# Editing an antibody Fv against a Planctomycetota DUF4157 protein

Target, a DUF4157 domain-containing protein from Planctomycetota: MHSRISQRAWTLWLLTWAAPWSLVGAMFGLLGLATGGGAQRTGRVLEFWGGVPAWILGKMPIAGGASAITLGHVVLARSRPLLDQTRSHEAIHVAQYELLGPFFIPAYLGYSLWLWCVGLDPYFDNPFEKEAYGVSETRAPHQH

Starting antibody Fv: VH: EVQLVESGGGLIQPGGSLRLSCVVSGFTFSSYSMSWIRQAPGKGLEWVSVIGVLGSTYYADSVKGRFTISRDSSQNTLYLQMNSLRAEDTAVYYCARDYAGFDAWGQGTLVTVSS VL: DIQMTQSPSPLSASVGDRVTITCQASQDIGNMLNWYQQKPGKAPKLLIHDASYLYAGVPSRFSGSGSGTDFTFTISSLQPEDIATYYCQQSEDYPLTFGGGTKVEIK

Predicted starting complex, target first:
């Protein structure tokens, strides 16, 4: 399997499988660019920071606002320093999207709802967040 | 327990070079951005440089072109190569983990640049 | 570059007083501002991240507020162990920048 064509096909599959959420991410990324933010590419991941999406992330009801969020193969961060700080964590979410495709978000929200119903933390106790912190070997900022 | 230990400071003449080291333990070094922050005697804090997880680097204008930040993840060590040192580079140099603010700091190493 | 201006500097207060330190950014930084405490001869310690969120183990008498360009750090009841210099620092853009510091002394 020779190997450039097979790798391109595999990469195209991964991009396609996660594409519904990547498209949502790209729309917010372009809004960020139009409102004063920046962008860069890291491998097959598009990274955006600043602008209106940064303001939205700062208002999210997660422990100080969200520093970054991953949508498929797109990472949206509040600032370039915060993107750099969280890149390891968000890369694990990209891998989760590559595994579960469009079903990642429903699975995530299903776990979060169940955790809320049993009195646990919908974010910090979520298996996907635990994996992202565990595999990236970074500490959760509000779990002490 | 997170620990950061700086070393390599000392007295040096203007124009000289020093290499600072920061050995870390208690966390996965390769997963975090790391910074150097300095403090001149009796003065405030000044950010010097950062190195990201993928090796991207940024520098304060006052040190750009003279200082080089690097990391060796196999040795859990952060480095700052300081060349063309000037009297105004005299400071205590701290290494710090950069994650939701500088949440872990070493105790610092003093660099004195004097004739 | 984003300039961070702290006031007052210095500040004298009595034990039990409410102490307020302000920090102004030269441009909108959202809530991407951190506060540090540095006691003489020691490394700084993170107290507050993202303008208002206490770091682990930080006493509840410390608080922060603000967004955009104007930020406030408050010690609700000054204790003798709070003698230190306090710094704000922005995370909006490189280069990362600190305020000039506010030295808090007991009267």
């Amino acid at each position: 399997m020779h190997s450039r064509i097979s790798q391109r096909a595999w990469t195209l599959w991964l991009l396609t499988w996660a594409a519904p959420w990547s498209l949502v991410g790209a729309m917010f990324g372009l809004l960020g660019l139009a409102t004063g933010g920046g962008a860069q590419r890291t491998g097959r991941v598009l990274e955006f920071w600043g602008g209106v999406p940064a303001w939205i992330l700062g208002k999210m009801p997660i422990a100080g606002g969200a520093s970054a969020i991953t949508l498929g193969h797109v990472v949206l961060a509040r600032s370039r320093p915060l993107l750099d700080q969280t890149r390891s964590h968000e890369a694990i979410h990209v891998a989760q999207y590559e595994l579960l495709g469009p079903f990642f978000i429903p699975a995530y929200l299903g776990y979060s709802l169940w955790l809320w119903c049993v009195g646990l933390d919908p974010y910090f106790d979520n298996p996907f967040e635990k994996e992202a912190y565990g595999v990236s070997e970074t500490r959760a900022p509000h779990q002490h | 327990e997170v620990q950061l230990v700086e070393s390599g400071g000392g007295l040096i003449q203007p124009g000289g070079s020093l290499r600072l080291s920061c050995v870390v333990s208690g966390f996965t070094f390769s997963s975090y951005s790391m910074s150097w922050i300095r403090q001149a005697p009796g003065k405030g804090l000044e950010w010097v440089s950062v190195i990201g997880v993928l090796g991207s680097t940024y520098y304060a204008d006052s040190v750009k072109g003279r200082f080089t930040i690097s990391r060796d993840s196999s040795q859990n060590t952060l480095y700052l190569q300081m060349n063309s040192l000037r009297a105004e580079d005299t400071a205590v140099y701290y290494c710090a983990r950069d994650y939701a603010g500088f949440d872990a700091w070493g105790q610092g190493t003093l660099v004195t640049v004097s004739s | 570059d984003i300039q961070m201006t702290q006031s007052p500097s210095p500040l004298s207060a009595s034990v039990g007083d409410r102490v307020t330190i302000t920090c102004q950014a030269s441009q909108d930084i959202g809530n991407m501002l951190n506060w540090y405490q540095q006691k003489p001869g020691k490394a700084p310690k993170l107290l507050i991240h993202d303008a208002s969120y206490l770091y682990a183990g930080v006493p509840s008498r410390f608080s922060g507020s603000g967004s955009g360009t104007d930020f406030t750090f408050t010690i609700s009841s000054l204790q003798p162990e709070d003698i230190a210099t306090y710094y704000c620092q922005q995370s909006e853009d490189y280069p990362l920048t600190f305020g000039g510091g506010t030295k808090v002394e007991i009267k």

The starting Fv covers three parts of the target: a loop at A63 and G64, a largely helical stretch from R78 to S88, and the C-terminal segment from S136 onward. Binder residues are marked HC (heavy chain) or LC (light chain) and numbered sequentially along each chain; unmarked residues are the target's. All structures and binding changes described here are computed predictions, not experimental observations.

## 1. HC G101→L, LC D50→N, LC S91→P and LC E92→Y

This variant outperforms the starting design in silico. In CDR-L2, LC D50 forms a salt bridge with R78, whereas the neutral LC N50 hydrogen-bonds to the A63 backbone and rests against G64. LC P91 keeps the backbone hydrogen bond to S79, while HC 101 and LC 92 only graze the target before and after. No single edit can be credited, and all four are carried forward in the best design so far.

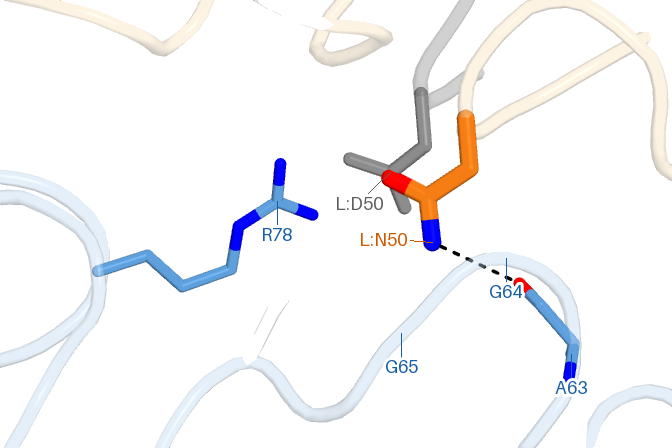
LC D50→N beside A63, G64, G65 and R78, with the old side chain gray, the new one orange and target residues blue. Dashes in these pictures mark polar contacts in a single prediction; some don't hold up in repeat predictions, and the text doesn't count them.

## 2. HC A100→S and LC P91→L

The variant ranks level with the best design so far, and neither edit is kept. HC 100 in CDR-H3 still hydrogen-bonds to Q85, and LC 91 in CDR-L3 to S79. Both bonds use the binder's backbone, which may explain the tolerance. LC L91 adds contact with L82, without a net gain.

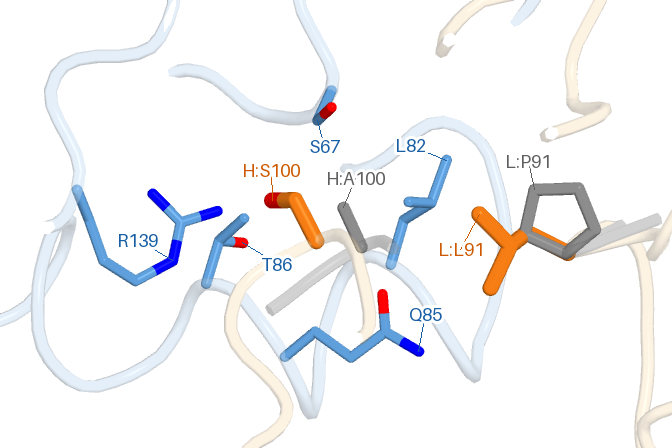
LC P91→L and HC A100→S, with S67, L82, Q85, T86 and R139.

## 3. HC A100→R

This edit underperforms severely in silico and is discarded. The alanine's backbone bonds to Q85, but with arginine the Fv cannot be placed reliably on the target. Since serine is tolerated here, the likely problem is arginine's length or charge.

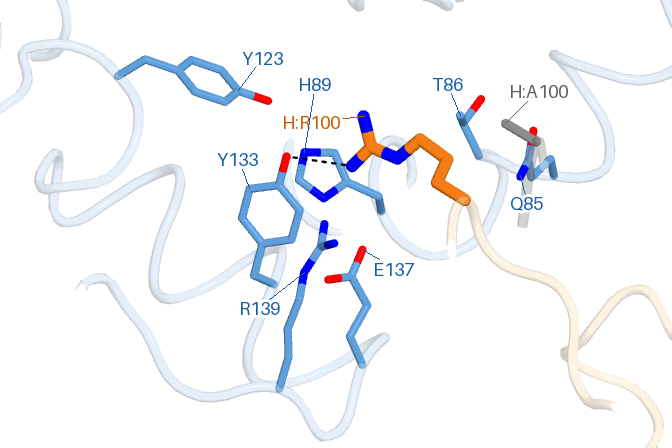
HC A100→R among target residues including Q85, T86, H89 and Y133.

## 4. LC N31→H

The variant is expected to be a much weaker binder and is not kept. In CDR-L1, LC N31 links two parts of the site, hydrogen-bonding to R78 and the G64 backbone. Histidine only brushes G64, and the Fv shifts position. Its ring probably cannot reproduce the geometry of the smaller amide.

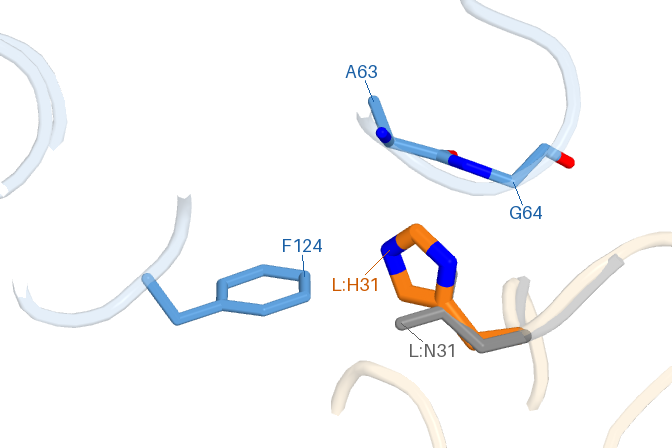
LC N31→H near A63, G64 and F124, with the old binder overlaid on the new pose.

## 5. HC S33→G and LC Y92→L

This pair ranks lower than the best design so far and is dropped. LC L92 engages S79 more closely than the tyrosine does, adding a backbone hydrogen bond. However, HC 33 in CDR-H1 gives up its light contact with D84 and Q85, HC Y32 leaves E137, and HC A100 loses its bond to Q85. These heavy-chain losses may outweigh the local gain.

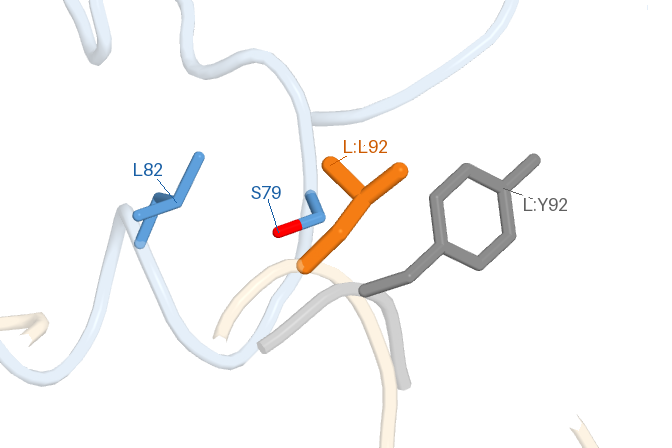
LC Y92→L beside S79 and L82.

## 6. HC D98→L

With this CDR-H3 edit the Fv is expected to be a much stronger binder, and it becomes the best design so far. The aspartate lies against Q85 and hydrogen-bonds to it; leucine bonds to Q85 through its backbone instead. HC F102 gains contact with Y133, although HC Y32, HC Y99 and HC A100 each give up an interaction. The contacts alone do not explain so large a gain. One possibility is that leucine spares the cost of stripping water from a charged group at the interface.

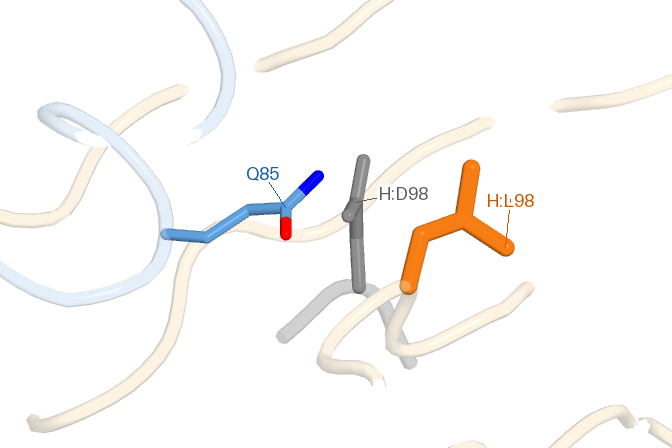
HC D98→L beside Q85.

## 7. HC Y32→H, HC V53→Y, HC Y58→N and LC D93→Y

The combination ranks far lower and is set aside. HC H32 stays against E137 but lacks the tyrosine's hydrogen bond, and HC N58 in CDR-H2 no longer reaches R80. HC Y53 extends the valine's contact with R87 to S88, while LC 93 remains peripheral, near P81. The contacts from HC F102 to Y133 and from LC N50 to the G65 backbone also disappear. The drop cannot be assigned to any one edit.

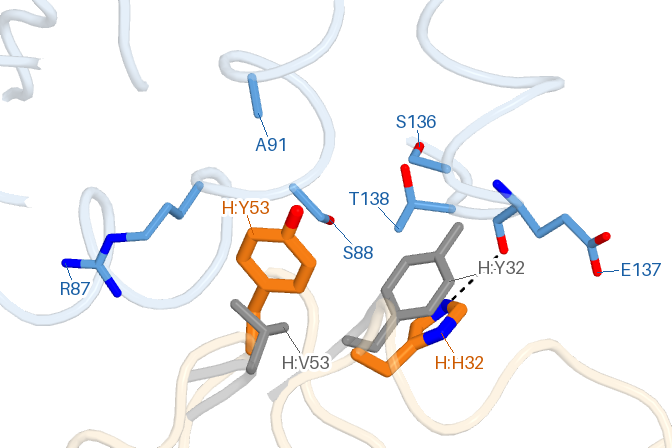
HC Y32→H and HC V53→Y, with target residues including R87, S88, S136 and E137.

## 8. HC Y32→N and HC S56→D

This variant ranks higher, and both edits enter the best design so far. HC 32 moves from E137 to S136, where the compact asparagine hydrogen-bonds to the backbone. HC R97 and HC Y99 also engage S136, and HC S31 meets V135, suggesting a closer fit to this helix. In CDR-H2, HC S56 has no lasting target contact, but aspartate forms a salt bridge with R80 despite the like charge of nearby D84. Either edit, or both, may supply the gain.

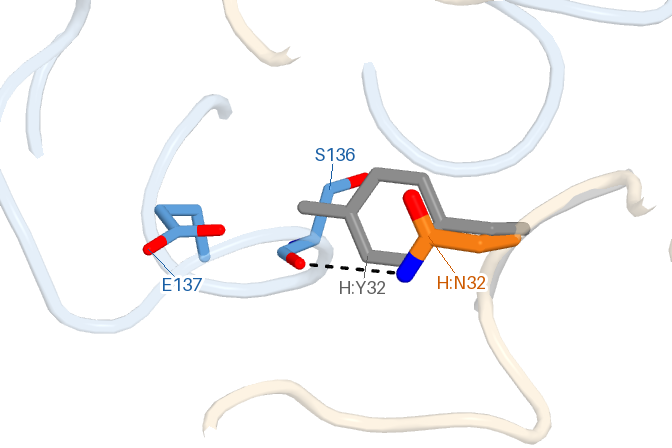
HC Y32→N beside S136 and E137.

## 9. HC N32→F and HC L101→V

The pair underperforms in silico and is not carried forward. Phenylalanine cannot make the amide's hydrogen bond to the S136 backbone and lies against T138 instead. HC L101 in CDR-H3 by now nestles against F124, Y133 and P141, a patch that the shorter valine does not hold. Both losses plausibly contribute, and new contacts with D84 and Q85 do not make up for them.

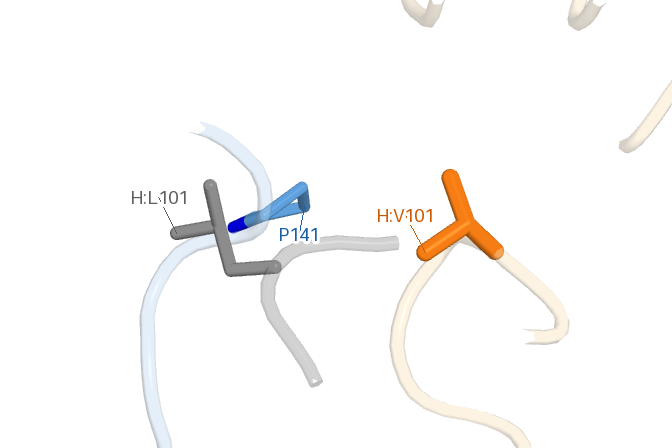
HC L101→V near P141, with the old binder overlaid on the new pose.

## 10. HC L101→Q

A much weaker binder is expected from this edit, which is discarded. Glutamine loses F124 and Y133 and only skims P141, while HC N32 separates from S136. Glutamine is long enough to stand in for leucine, so its polar tip is the likely mismatch with these aromatic and proline rings.

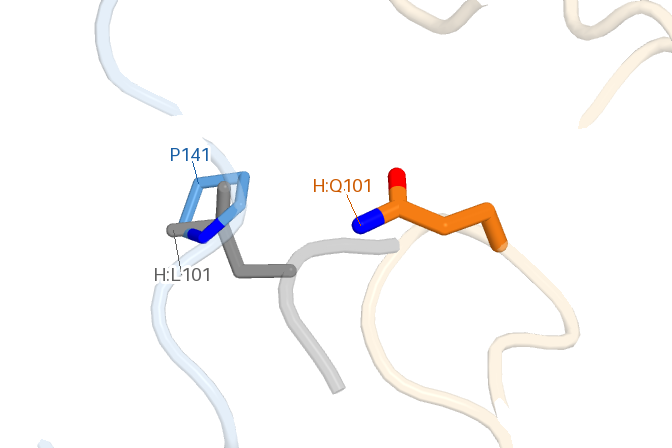
HC L101→Q near P141, with the old binder overlaid on the new pose.

## 11. HC R97→S, HC Y99→G, LC Y53→R and LC L96→P

The variant ranks far below the best design so far and is dropped. No dependable complex is predicted, so its contacts are unknown. The edits remove HC R97, which pairs with E137 and bonds to the S136 backbone, and HC Y99, which covers T86 and S136. They also replace LC Y53 at A63 and LC L96 at P81. Their individual costs cannot be separated.

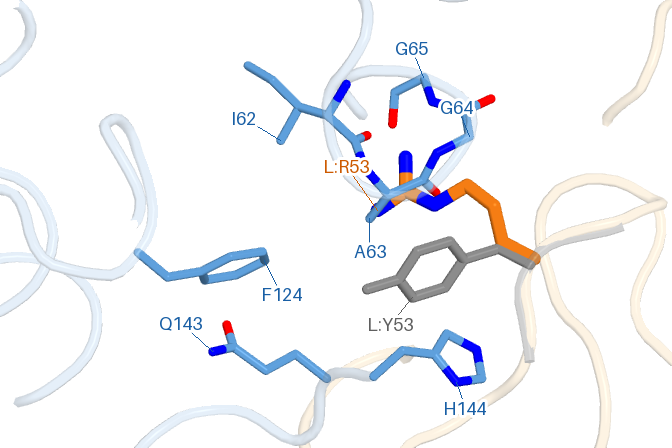
LC Y53→R near target residues including A63, G64 and G65, with the variant overlaid on the earlier design's pose.

## 12. HC S31→A

The ranking is essentially unchanged, and serine is retained. Alanine preserves both the backbone hydrogen bond to S88 and the contact with V135, so the hydroxyl appears dispensable at this CDR-H1 position.

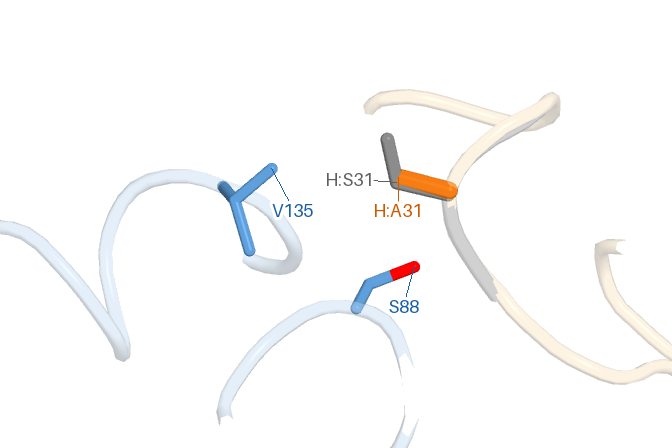
HC S31→A beside S88 and V135.

## 13. HC N32→Y, LC N31→G, LC D93→G and LC Y94→F

These edits underperform by a wide margin in silico, and none is kept. The binding arrangement becomes too uncertain to read. Lost with the old side chains are the amides of HC N32, at S136, and LC N31, at G64 and R78, along with the LC Y94 hydroxyl that can bond to D84. LC D93 has only marginal contact with P81. The combined loss of hydrogen bonds is a plausible cause.

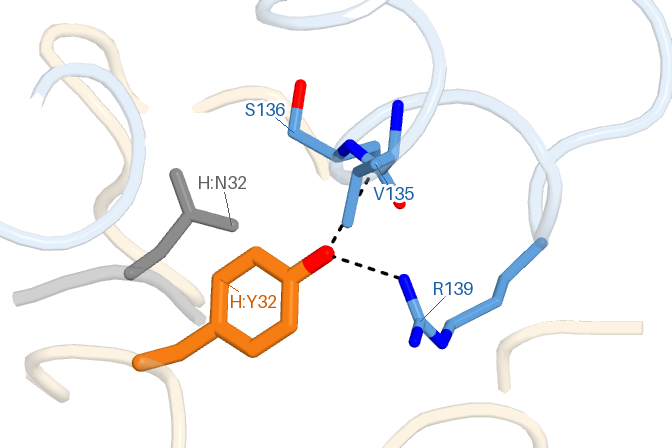
HC N32→Y near V135, S136 and R139.

## 14. HC Y99→R

This edit ranks much lower and is discarded. The tyrosine spans T86 and S136, whereas arginine makes only glancing contact with Q85. HC N32 also loses S136, and HC S33 its bond to the D84 backbone. A flexible, charged side chain seems a poor replacement for a flat ring lying between the two helices.

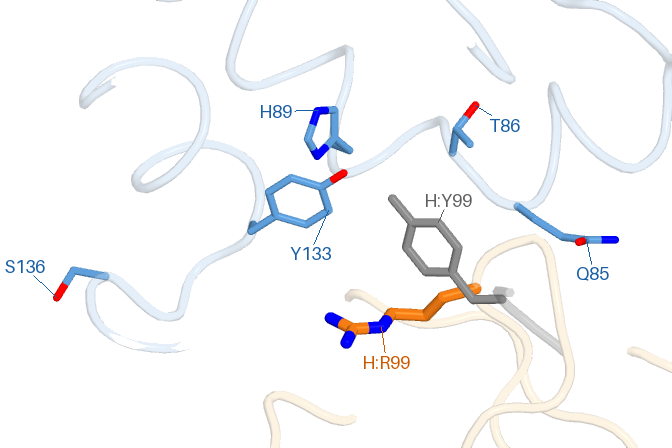
HC Y99→R among Q85, T86, H89, Y133 and S136.

## Final design and what the predictions favor

Variant 8 is the best overall, with a confidently modelled interface, and is expected to be a far stronger binder than the start. It carries HC Y32→N, HC S56→D, HC D98→L, HC G101→L, LC D50→N, LC S91→P and LC E92→Y.

Final sequence: VH: EVQLVESGGGLIQPGGSLRLSCVVSGFTFSSNSMSWIRQAPGKGLEWVSVIGVLGDTYYADSVKGRFTISRDSSQNTLYLQMNSLRAEDTAVYYCARLYALFDAWGQGTLVTVSS VL: DIQMTQSPSPLSASVGDRVTITCQASQDIGNMLNWYQQKPGKAPKLLIHNASYLYAGVPSRFSGSGSGTDFTFTISSLQPEDIATYYCQQPYDYPLTFGGGTKVEIK

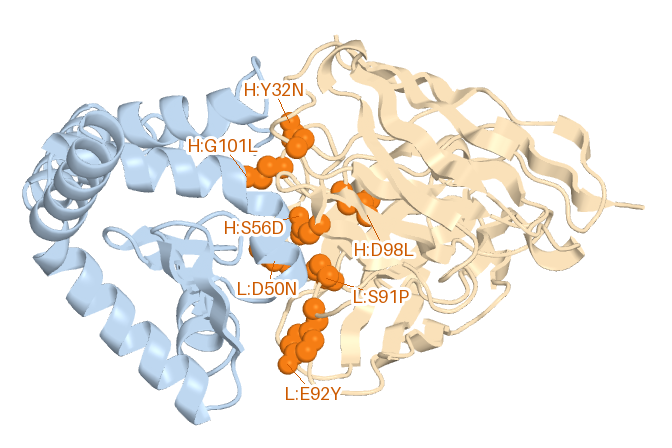
The final complex, with the target pale blue, the binder pale orange and side chains that differ from the start as orange spheres.

Single edits give the clearest guidance. The predictions favor leucine over aspartate at HC 98 beside Q85, a hydrophobic leucine at HC 101 against F124, Y133 and P141, and tyrosine at HC 99 across T86 and S136. They also favor asparagine at LC 31, bridging G64 and R78, and a small residue at HC 100. HC 31 accepts serine or alanine.

Grouped edits lend less certain support to asparagines at HC 32 and LC 50, which bond to exposed target backbone, and to aspartate at HC 56 facing R80. HC R97 at E137, HC Y58 at R80 and LC Y94 at D84 also appear worth preserving. The predictions argue against arginine at HC 99 or HC 100, glutamine at HC 101 and histidine at LC 31.